# Fitting an antibody Fv to a biotin carboxyl carrier domain

The starting design was an antibody Fv with no settled place on its target, a bacterial biotin carboxyl carrier domain-containing protein. Every verdict on binding below came from a computed assessment of a modelled interface, so neither structures nor outcomes were measured.

Target: MVGTFYRRPAPDRPPFVEIGQDVGPDDAVCLVEVMKLFNTIVAGQAGRIVEICVEDATPVAVGQVLVRIDPAD

Starting design: VH: QVQLQQPGAELVMPGASVKLSCKASGYTFSNHTSHWVKQRPGEGLEWIGEILPYIDKTNDNQKFKGKATLTVDKSSSTAYMQLSSLTSEDSAVYYCARDSPGIFFSNNLAYWGQGTSVTVSS VL: DIQMTQSPSSLSASLGGKVTITCKASQDIDKFVAWYQHKPGKGPRLLIHYADTLEPGIPSRFSGSGSGRDYSFSISNLEPVDIATYYCLQLFSPGTFGAGTKLELK

HC and LC mark the antibody's heavy and light chains, each numbered sequentially along the sequence shown. A script chose the swaps, and each mutant was made from and compared with the working design, the best up to that point.

## The heavy and light loops

The first mutant combined HC N59R with LC F32L/F92K, at positions with no dependable contacts. It underperformed in silico. The Fv remained unplaced, so the structure could not say whether the added charges or the lost aromatic rings mattered.

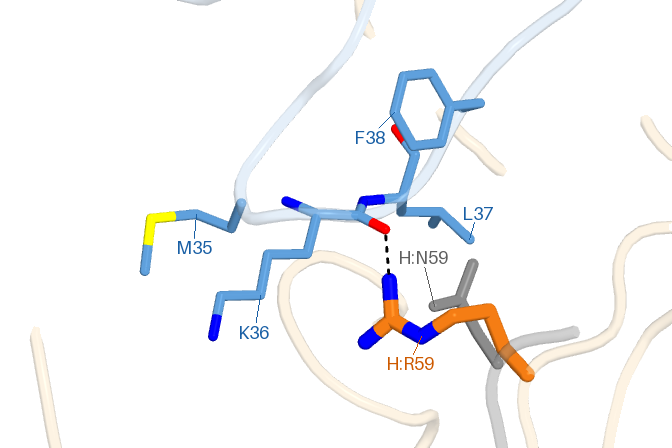
HC N59R beside target M35, K36, L37 and F38, with the old side chain gray, the new one orange and the target's residues blue. Dashes in these pictures mark polar contacts in a single prediction; a bond that most other predictions lack is treated as absent in the text.

HC T28R/H32N/F105L changed CDR-H1 and CDR-H3, where the old residues likewise had no assignable partners. These swaps were expected to hurt. Again no reliable pose emerged to explain why, and the starting design stayed.

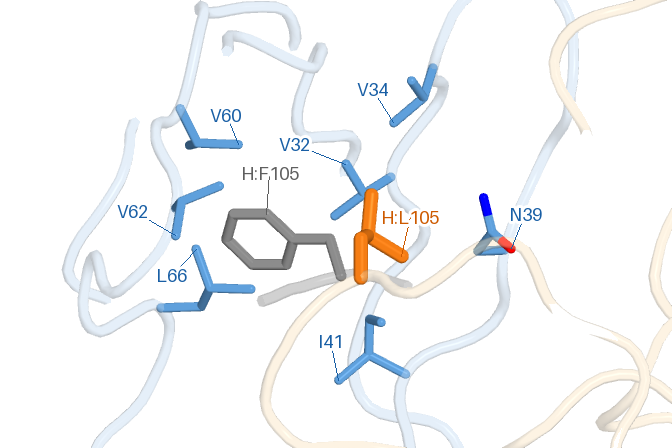
HC F105L near target V32, V34, N39, I41 and V62.

Next came HC E50F/L52F/G102S/F105P, spread over the still unplaced CDR-H2 and CDR-H3. This mutant outperformed the start in silico and became the working design. The Fv now had a definite seat. HC F50 lay against target K36, L37 and F38, and HC F52 against target P9, L31 and F38. HC S102 made a backbone-to-backbone hydrogen bond with target V42, while HC P105 rested on target V32, V34, N39 and I41. Aromatic rings suit such a greasy surface, and proline may have stiffened CDR-H3 into a useful shape, but no swap could be credited alone.

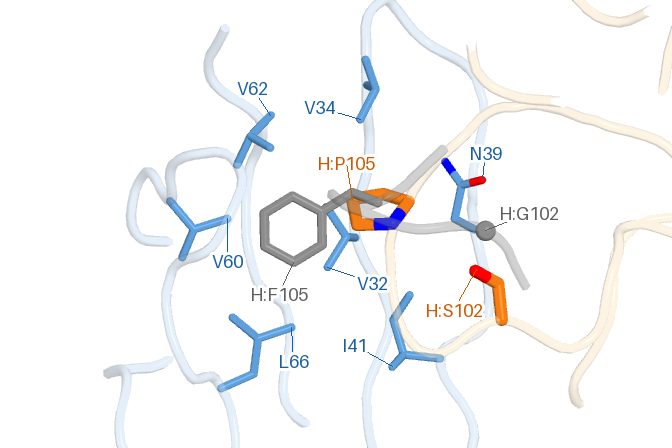
HC F105P and G102S with target V32, V34, N39, I41 and V62.

## CDR-H2 and CDR-H3 along the target strand

HC S102N/N107A altered the serine paired with target V42 and an asparagine that touched target L37 and hydrogen-bonded to target N39 and the V34 backbone. The pair was predicted to be very harmful. The pose dissolved. Alanine has no amide to offer those polar partners, a plausible cause, although the bulkier HC N102 may have contributed.

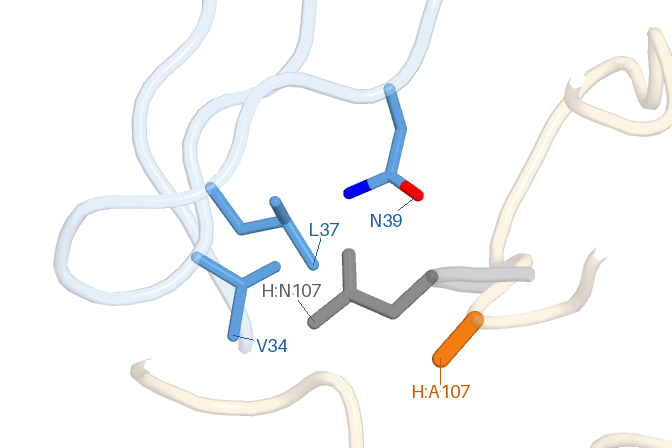
HC N107A with target V34, L37 and N39.

In HC Y54F/S102D/P105T, the tyrosine had leaned on target P9 and R13, the serine had bonded to target V42, and the proline had covered the patch around target V32 and V34. The mutant underperformed badly in silico. No trustworthy placement remained. A new charge beside the backbone pairing or a looser CDR-H3 might have been responsible, and the missing tyrosine hydroxyl could not be excluded.

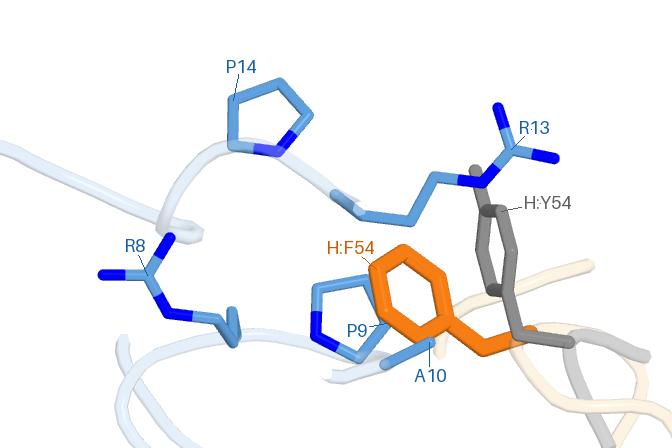
HC Y54F, laid onto the earlier design's pose, with target P9, A10 and R13.

HC F50E/S102G/P105F restored starting residues where the working design met target K36 to F38, V42, and the V32/V34 patch. The reversion was expected to hurt. The Fv lost its seat, and since HC F52 was the only difference left from the start, that phenylalanine evidently could not place it unaided.

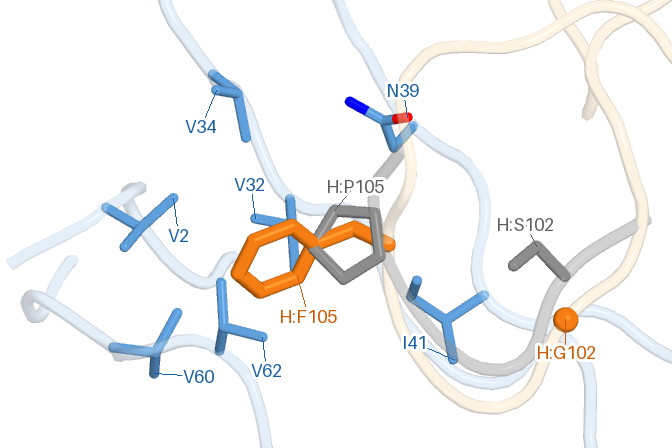
HC P105F and S102G near target V32, V34, N39 and I41.

The next mutant was HC N31S/D99Q/S102G. HC N31 had touched target F16 and A28 and bonded through its backbone to target T40, HC D99 had bonded to the T40 backbone, and HC S102 had paired with target V42. The set was predicted to be harmless, with no real gain, and was not kept. HC S31 retained only its backbone bond, and HC Q99 reached target L37 while bonding to N39 and the F38 backbone. HC G102 paired with target T40 and V42. HC P101 gained target T40, but some packing against target F38 and I41 disappeared, so gains and losses may have cancelled. The serine side chain at HC 102 appeared dispensable, as befits a bond between backbones.

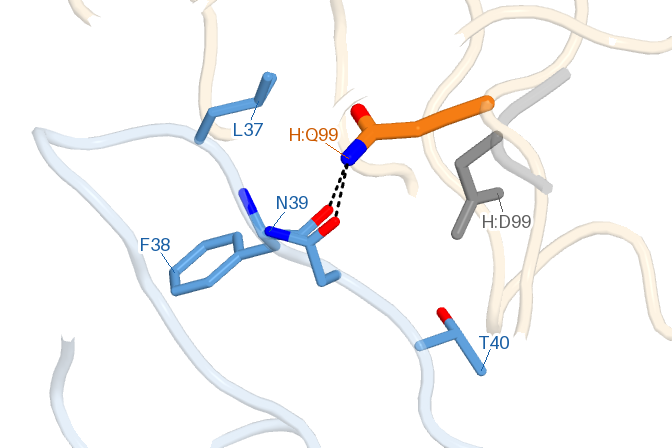
HC D99Q with target L37, F38, N39 and T40.

HC F50I/F52L/P101L/I103V replaced both rings lying against target F38, along with CDR-H3 residues that only grazed the region around target V42. It underperformed in silico. The pose became uncertain, perhaps because aliphatic side chains covered F38 less well or because CDR-H3 lost the restraint of a proline.

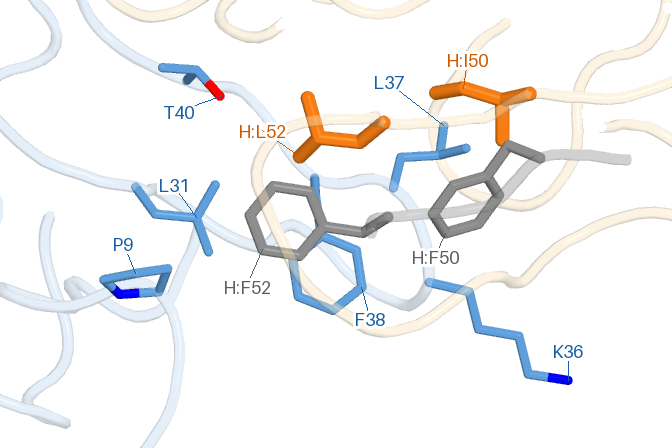
HC F52L and F50I with target P9, L31, K36, L37 and F38.

## CDR-L3 and the surrounding loops

HC F50E/I103T came with LC F92W. HC F50 had covered target K36 to F38, HC I103 had skimmed target I41 to G44, and LC F92 had met only target M35. This mutant outperformed the working design by a wide margin in silico and replaced it. The pose shifted. LC W92 spread across target V2, V34 and M35, HC E50 touched target F38 and bonded to its backbone, and HC T103 just brushed target I41. HC T28 now lay against target D26 and hydrogen-bonded to it, while HC F52 left target P9 and L31, and HC H32 left target T40. The broad indole probably suited the hydrophobic patch, though its share was not isolated. Glutamate at HC 50, part of an earlier losing mutant, was clearly acceptable in this setting.

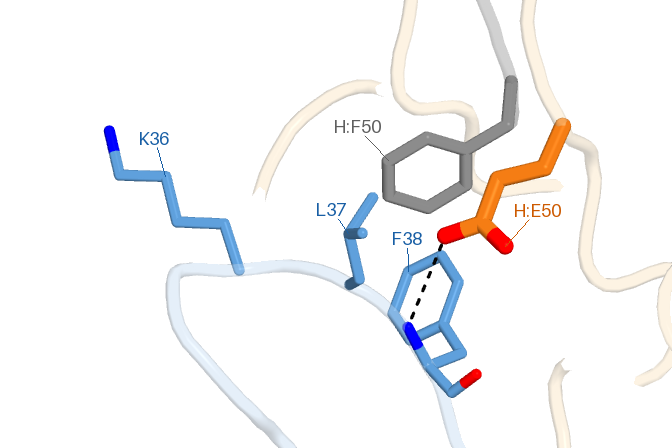
HC F50E with target K36, L37 and F38.

HC H32Y was then combined with LC D30L/W92Y. The histidine had bonded to target D26 and touched V42, LC D30 had contacted target V2, and the tryptophan had spanned target V2, V34 and M35. The combination was expected to hurt considerably. LC Y92 kept target V34 and M35 but missed V2, and LC L30 found no lasting partner. HC Y32 sat against target T40, and HC T28 lost target D26. Fresh packing by HC E50 and F52 did not compensate, which suggested that the holds on V2 and D26 mattered more.

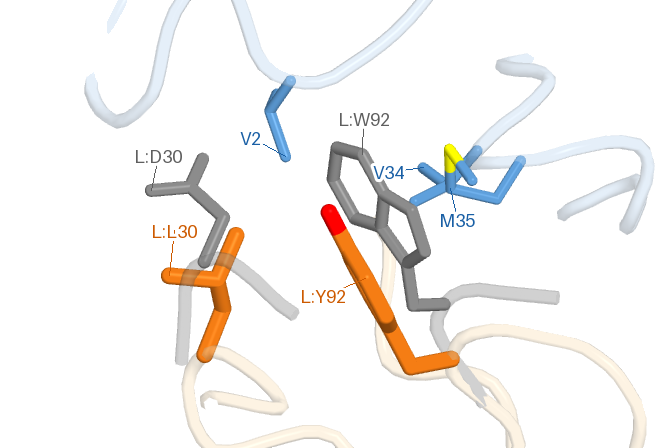
LC W92Y and D30L with target V2, V34 and M35.

For HC F52V/P105Y with LC Y50D, the old contacts were target F16, F38 and T40 at the phenylalanine, and target V62 at both the proline and the tyrosine. The prediction was strongly harmful. HC V52 reached only target F38, and although HC Y105 still met target V62, LC D50 made no steady contact. HC Y54 and I55 picked up some packing, but HC F104 lost target V34 and HC E50 lost its bond to the F38 backbone. Shrinking one ring and exchanging another for a carboxylate probably left nonpolar surface poorly covered.

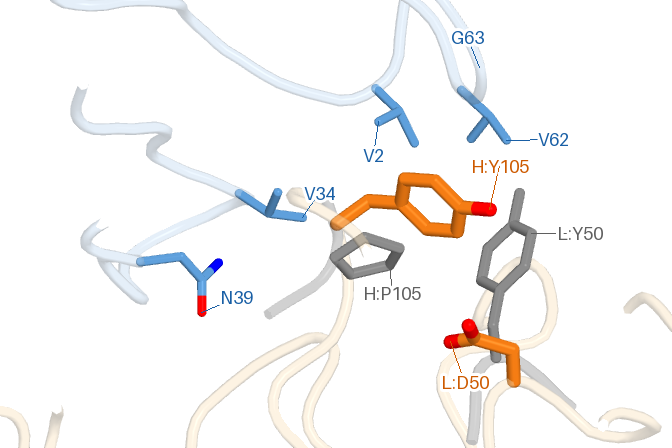
HC P105Y and LC Y50D with target V2, V34, N39 and V62.

HC N31D/N59F/S102H followed. HC N31 had bonded to the backbones of target D26 and T40 and touched A28, HC N59 had bonded to the target K36 backbone and touched L37, and HC S102 had grazed target I41. In silico, the mutant underperformed severely. HC D31 kept target T40 and A28 and added F16, but lost D26, as did HC T28. HC F59 touched target K36 and L37 without the bond, and HC H102 made only glancing contacts. Both asparagines had probably served as hydrogen-bond donors, a role neither replacement could fill, and the new aspartate may also have been repelled by target D26.

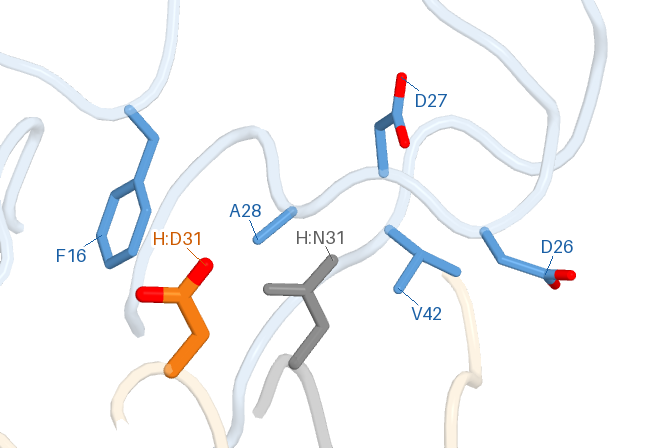
HC N31D with target F16, D26, D27 and A28.

Another mutant joined HC Y54N/S106V to LC D30G/Y50F. HC Y54 had rested on target P9 and F16, and HC S106 had bonded to target N39 and the T40 backbone. LC D30 and Y50 had touched target V2 and V62, respectively. The swaps were predicted to be very harmful. With no reliable pose left, blame was hard to assign, but losing the ring over P9 and the serine hydroxyl beside the strand were both plausible causes.

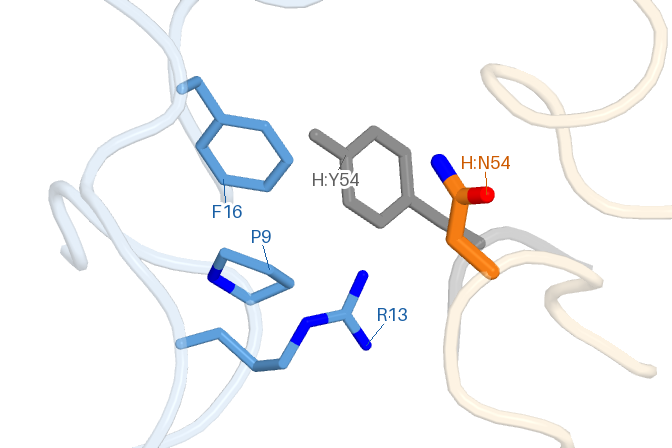
HC Y54N, laid onto the earlier design's pose, with target P9, R13 and F16.

## CDR-H1 and its neighbors

HC H32Y was paired with LC L91M, changing the histidine that met target D26 and V42 and a leucine against target L37. The pair was expected to help and was carried forward. HC Y32 preserved the histidine's contacts, including the bond to target D26, and LC M91 stayed on target L37. HC P101 gained target I41, whereas HC E50 and N107 each lost a hydrogen bond and LC D30 eased away from target V2. These contacts did not readily explain the gain. They did suggest that HC Y32 was unlikely to be the sole problem in its earlier mutant.

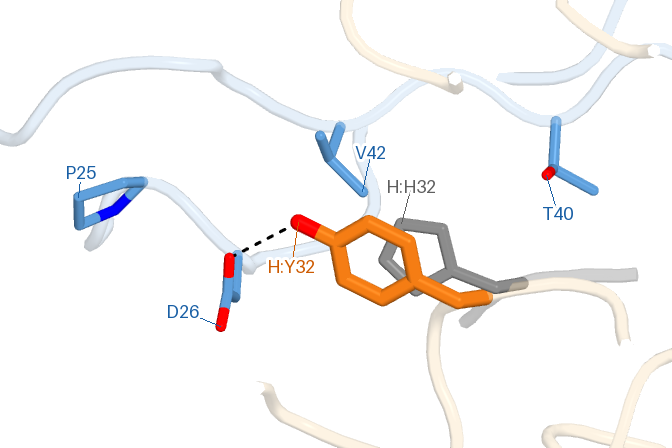
HC H32Y with target P25, D26, T40 and V42.

HC N31I/P101K arrived with LC D30I. The asparagine had bonded to the target D26 backbone and touched A28, the proline had lain along target I41 and V42 with a backbone bond to V42, and the aspartate had only brushed target V2. This mutant underperformed heavily in silico. HC I31 met target F16 and A28 and made a backbone bond to T40, but both it and HC T28 were parted from target D26. HC K101 merely grazed target V42, and LC I30 remained marginal. The loss of the D26 bonds and of proline's close fit probably outweighed small gains elsewhere.

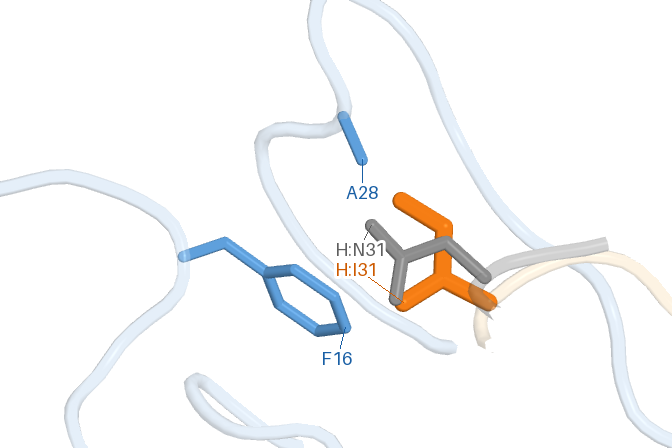
HC N31I, with the old binder laid onto the new pose, near target F16 and A28.

HC Y32K with LC S93Y replaced the tyrosine at target D26 and V42 and a serine lightly touching target M35 and L37. A large harmful effect was predicted. The Fv no longer settled anywhere. Lysine might complement D26 in charge, but it lacks a ring to lay against V42, and the new LC tyrosine may have crowded its surroundings.

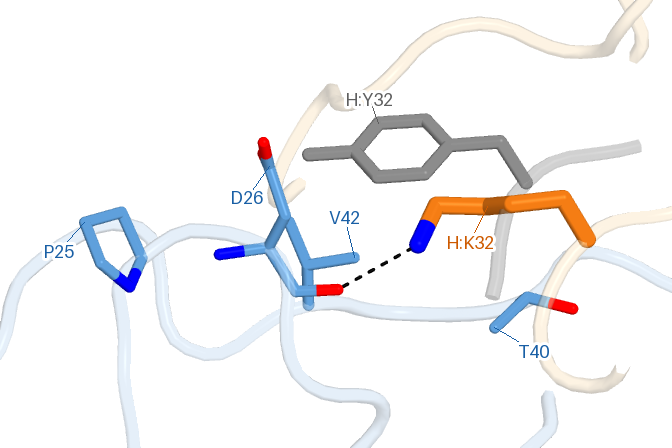
HC Y32K with target P25, D26, T40 and V42.

HC Y32N/Y54I/I55Q/P101Y changed residues touching, in order, target D26 and V42; P9, F16 and A28; P9 and R13; and I41 and V42. They were expected to hurt greatly. The pose was lost, plausibly because CDR-H1 and CDR-H2 gave up nonpolar surface just as CDR-H3 acquired a bulky ring beside the strand.

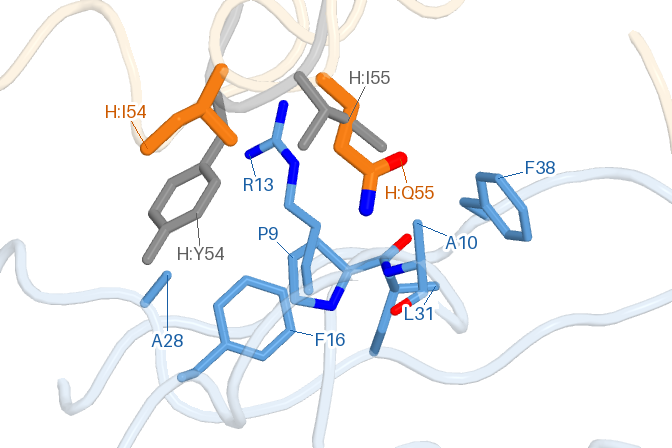
HC Y54I and I55Q, laid onto the earlier design's pose, with target P9, R13, F16 and A28.

## The whole interface

The best design overall carried HC H32Y/L52F/G102S/I103T/F105P and LC L91M/F92W. It far outperformed the start in silico, with a confidently modelled interface.

Final design: VH: QVQLQQPGAELVMPGASVKLSCKASGYTFSNYTSHWVKQRPGEGLEWIGEIFPYIDKTNDNQKFKGKATLTVDKSSSTAYMQLSSLTSEDSAVYYCARDSPSTFPSNNLAYWGQGTSVTVSS VL: DIQMTQSPSSLSASLGGKVTITCKASQDIDKFVAWYQHKPGKGPRLLIHYADTLEPGIPSRFSGSGSGRDYSFSISNLEPVDIATYYCLQMWSPGTFGAGTKLELK

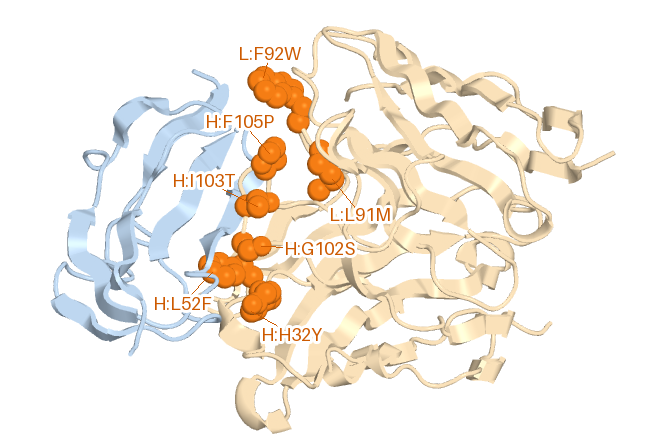
The final complex, with the target pale blue, the binder pale orange and the side chains that differ from the start as orange spheres.

Because the swaps came in groups, the preferences at single positions remained inferences. The predictions favored a CDR-H3 that followed the target strand from F38 to V42, with polar HC D99, S106 and N107 supplying hydrogen bonds, proline at HC 101, and a small residue at HC 102.

On one side, the target's patch of V2, V32, V34 and V62 called for aromatic cover, provided by HC F104 and LC F32, Y50 and W92, with HC P105 alongside. Target L37 took the nonpolar LC M91 and P94. On the other side, target P9 and F16 suited the rings of HC F52 and Y54, backed by HC I55. Target D26 favored neutral hydrogen-bonding partners at HC T28 and N31, and a polar ring at HC 32.

The predictions argued against shrinking those aromatics, removing the CDR-H3 prolines, enlarging HC 102, or trading hydrogen-bonding side chains near the strand and D26 for greasy ones. Extra packing elsewhere repeatedly failed to make up for a lost hold on target D26.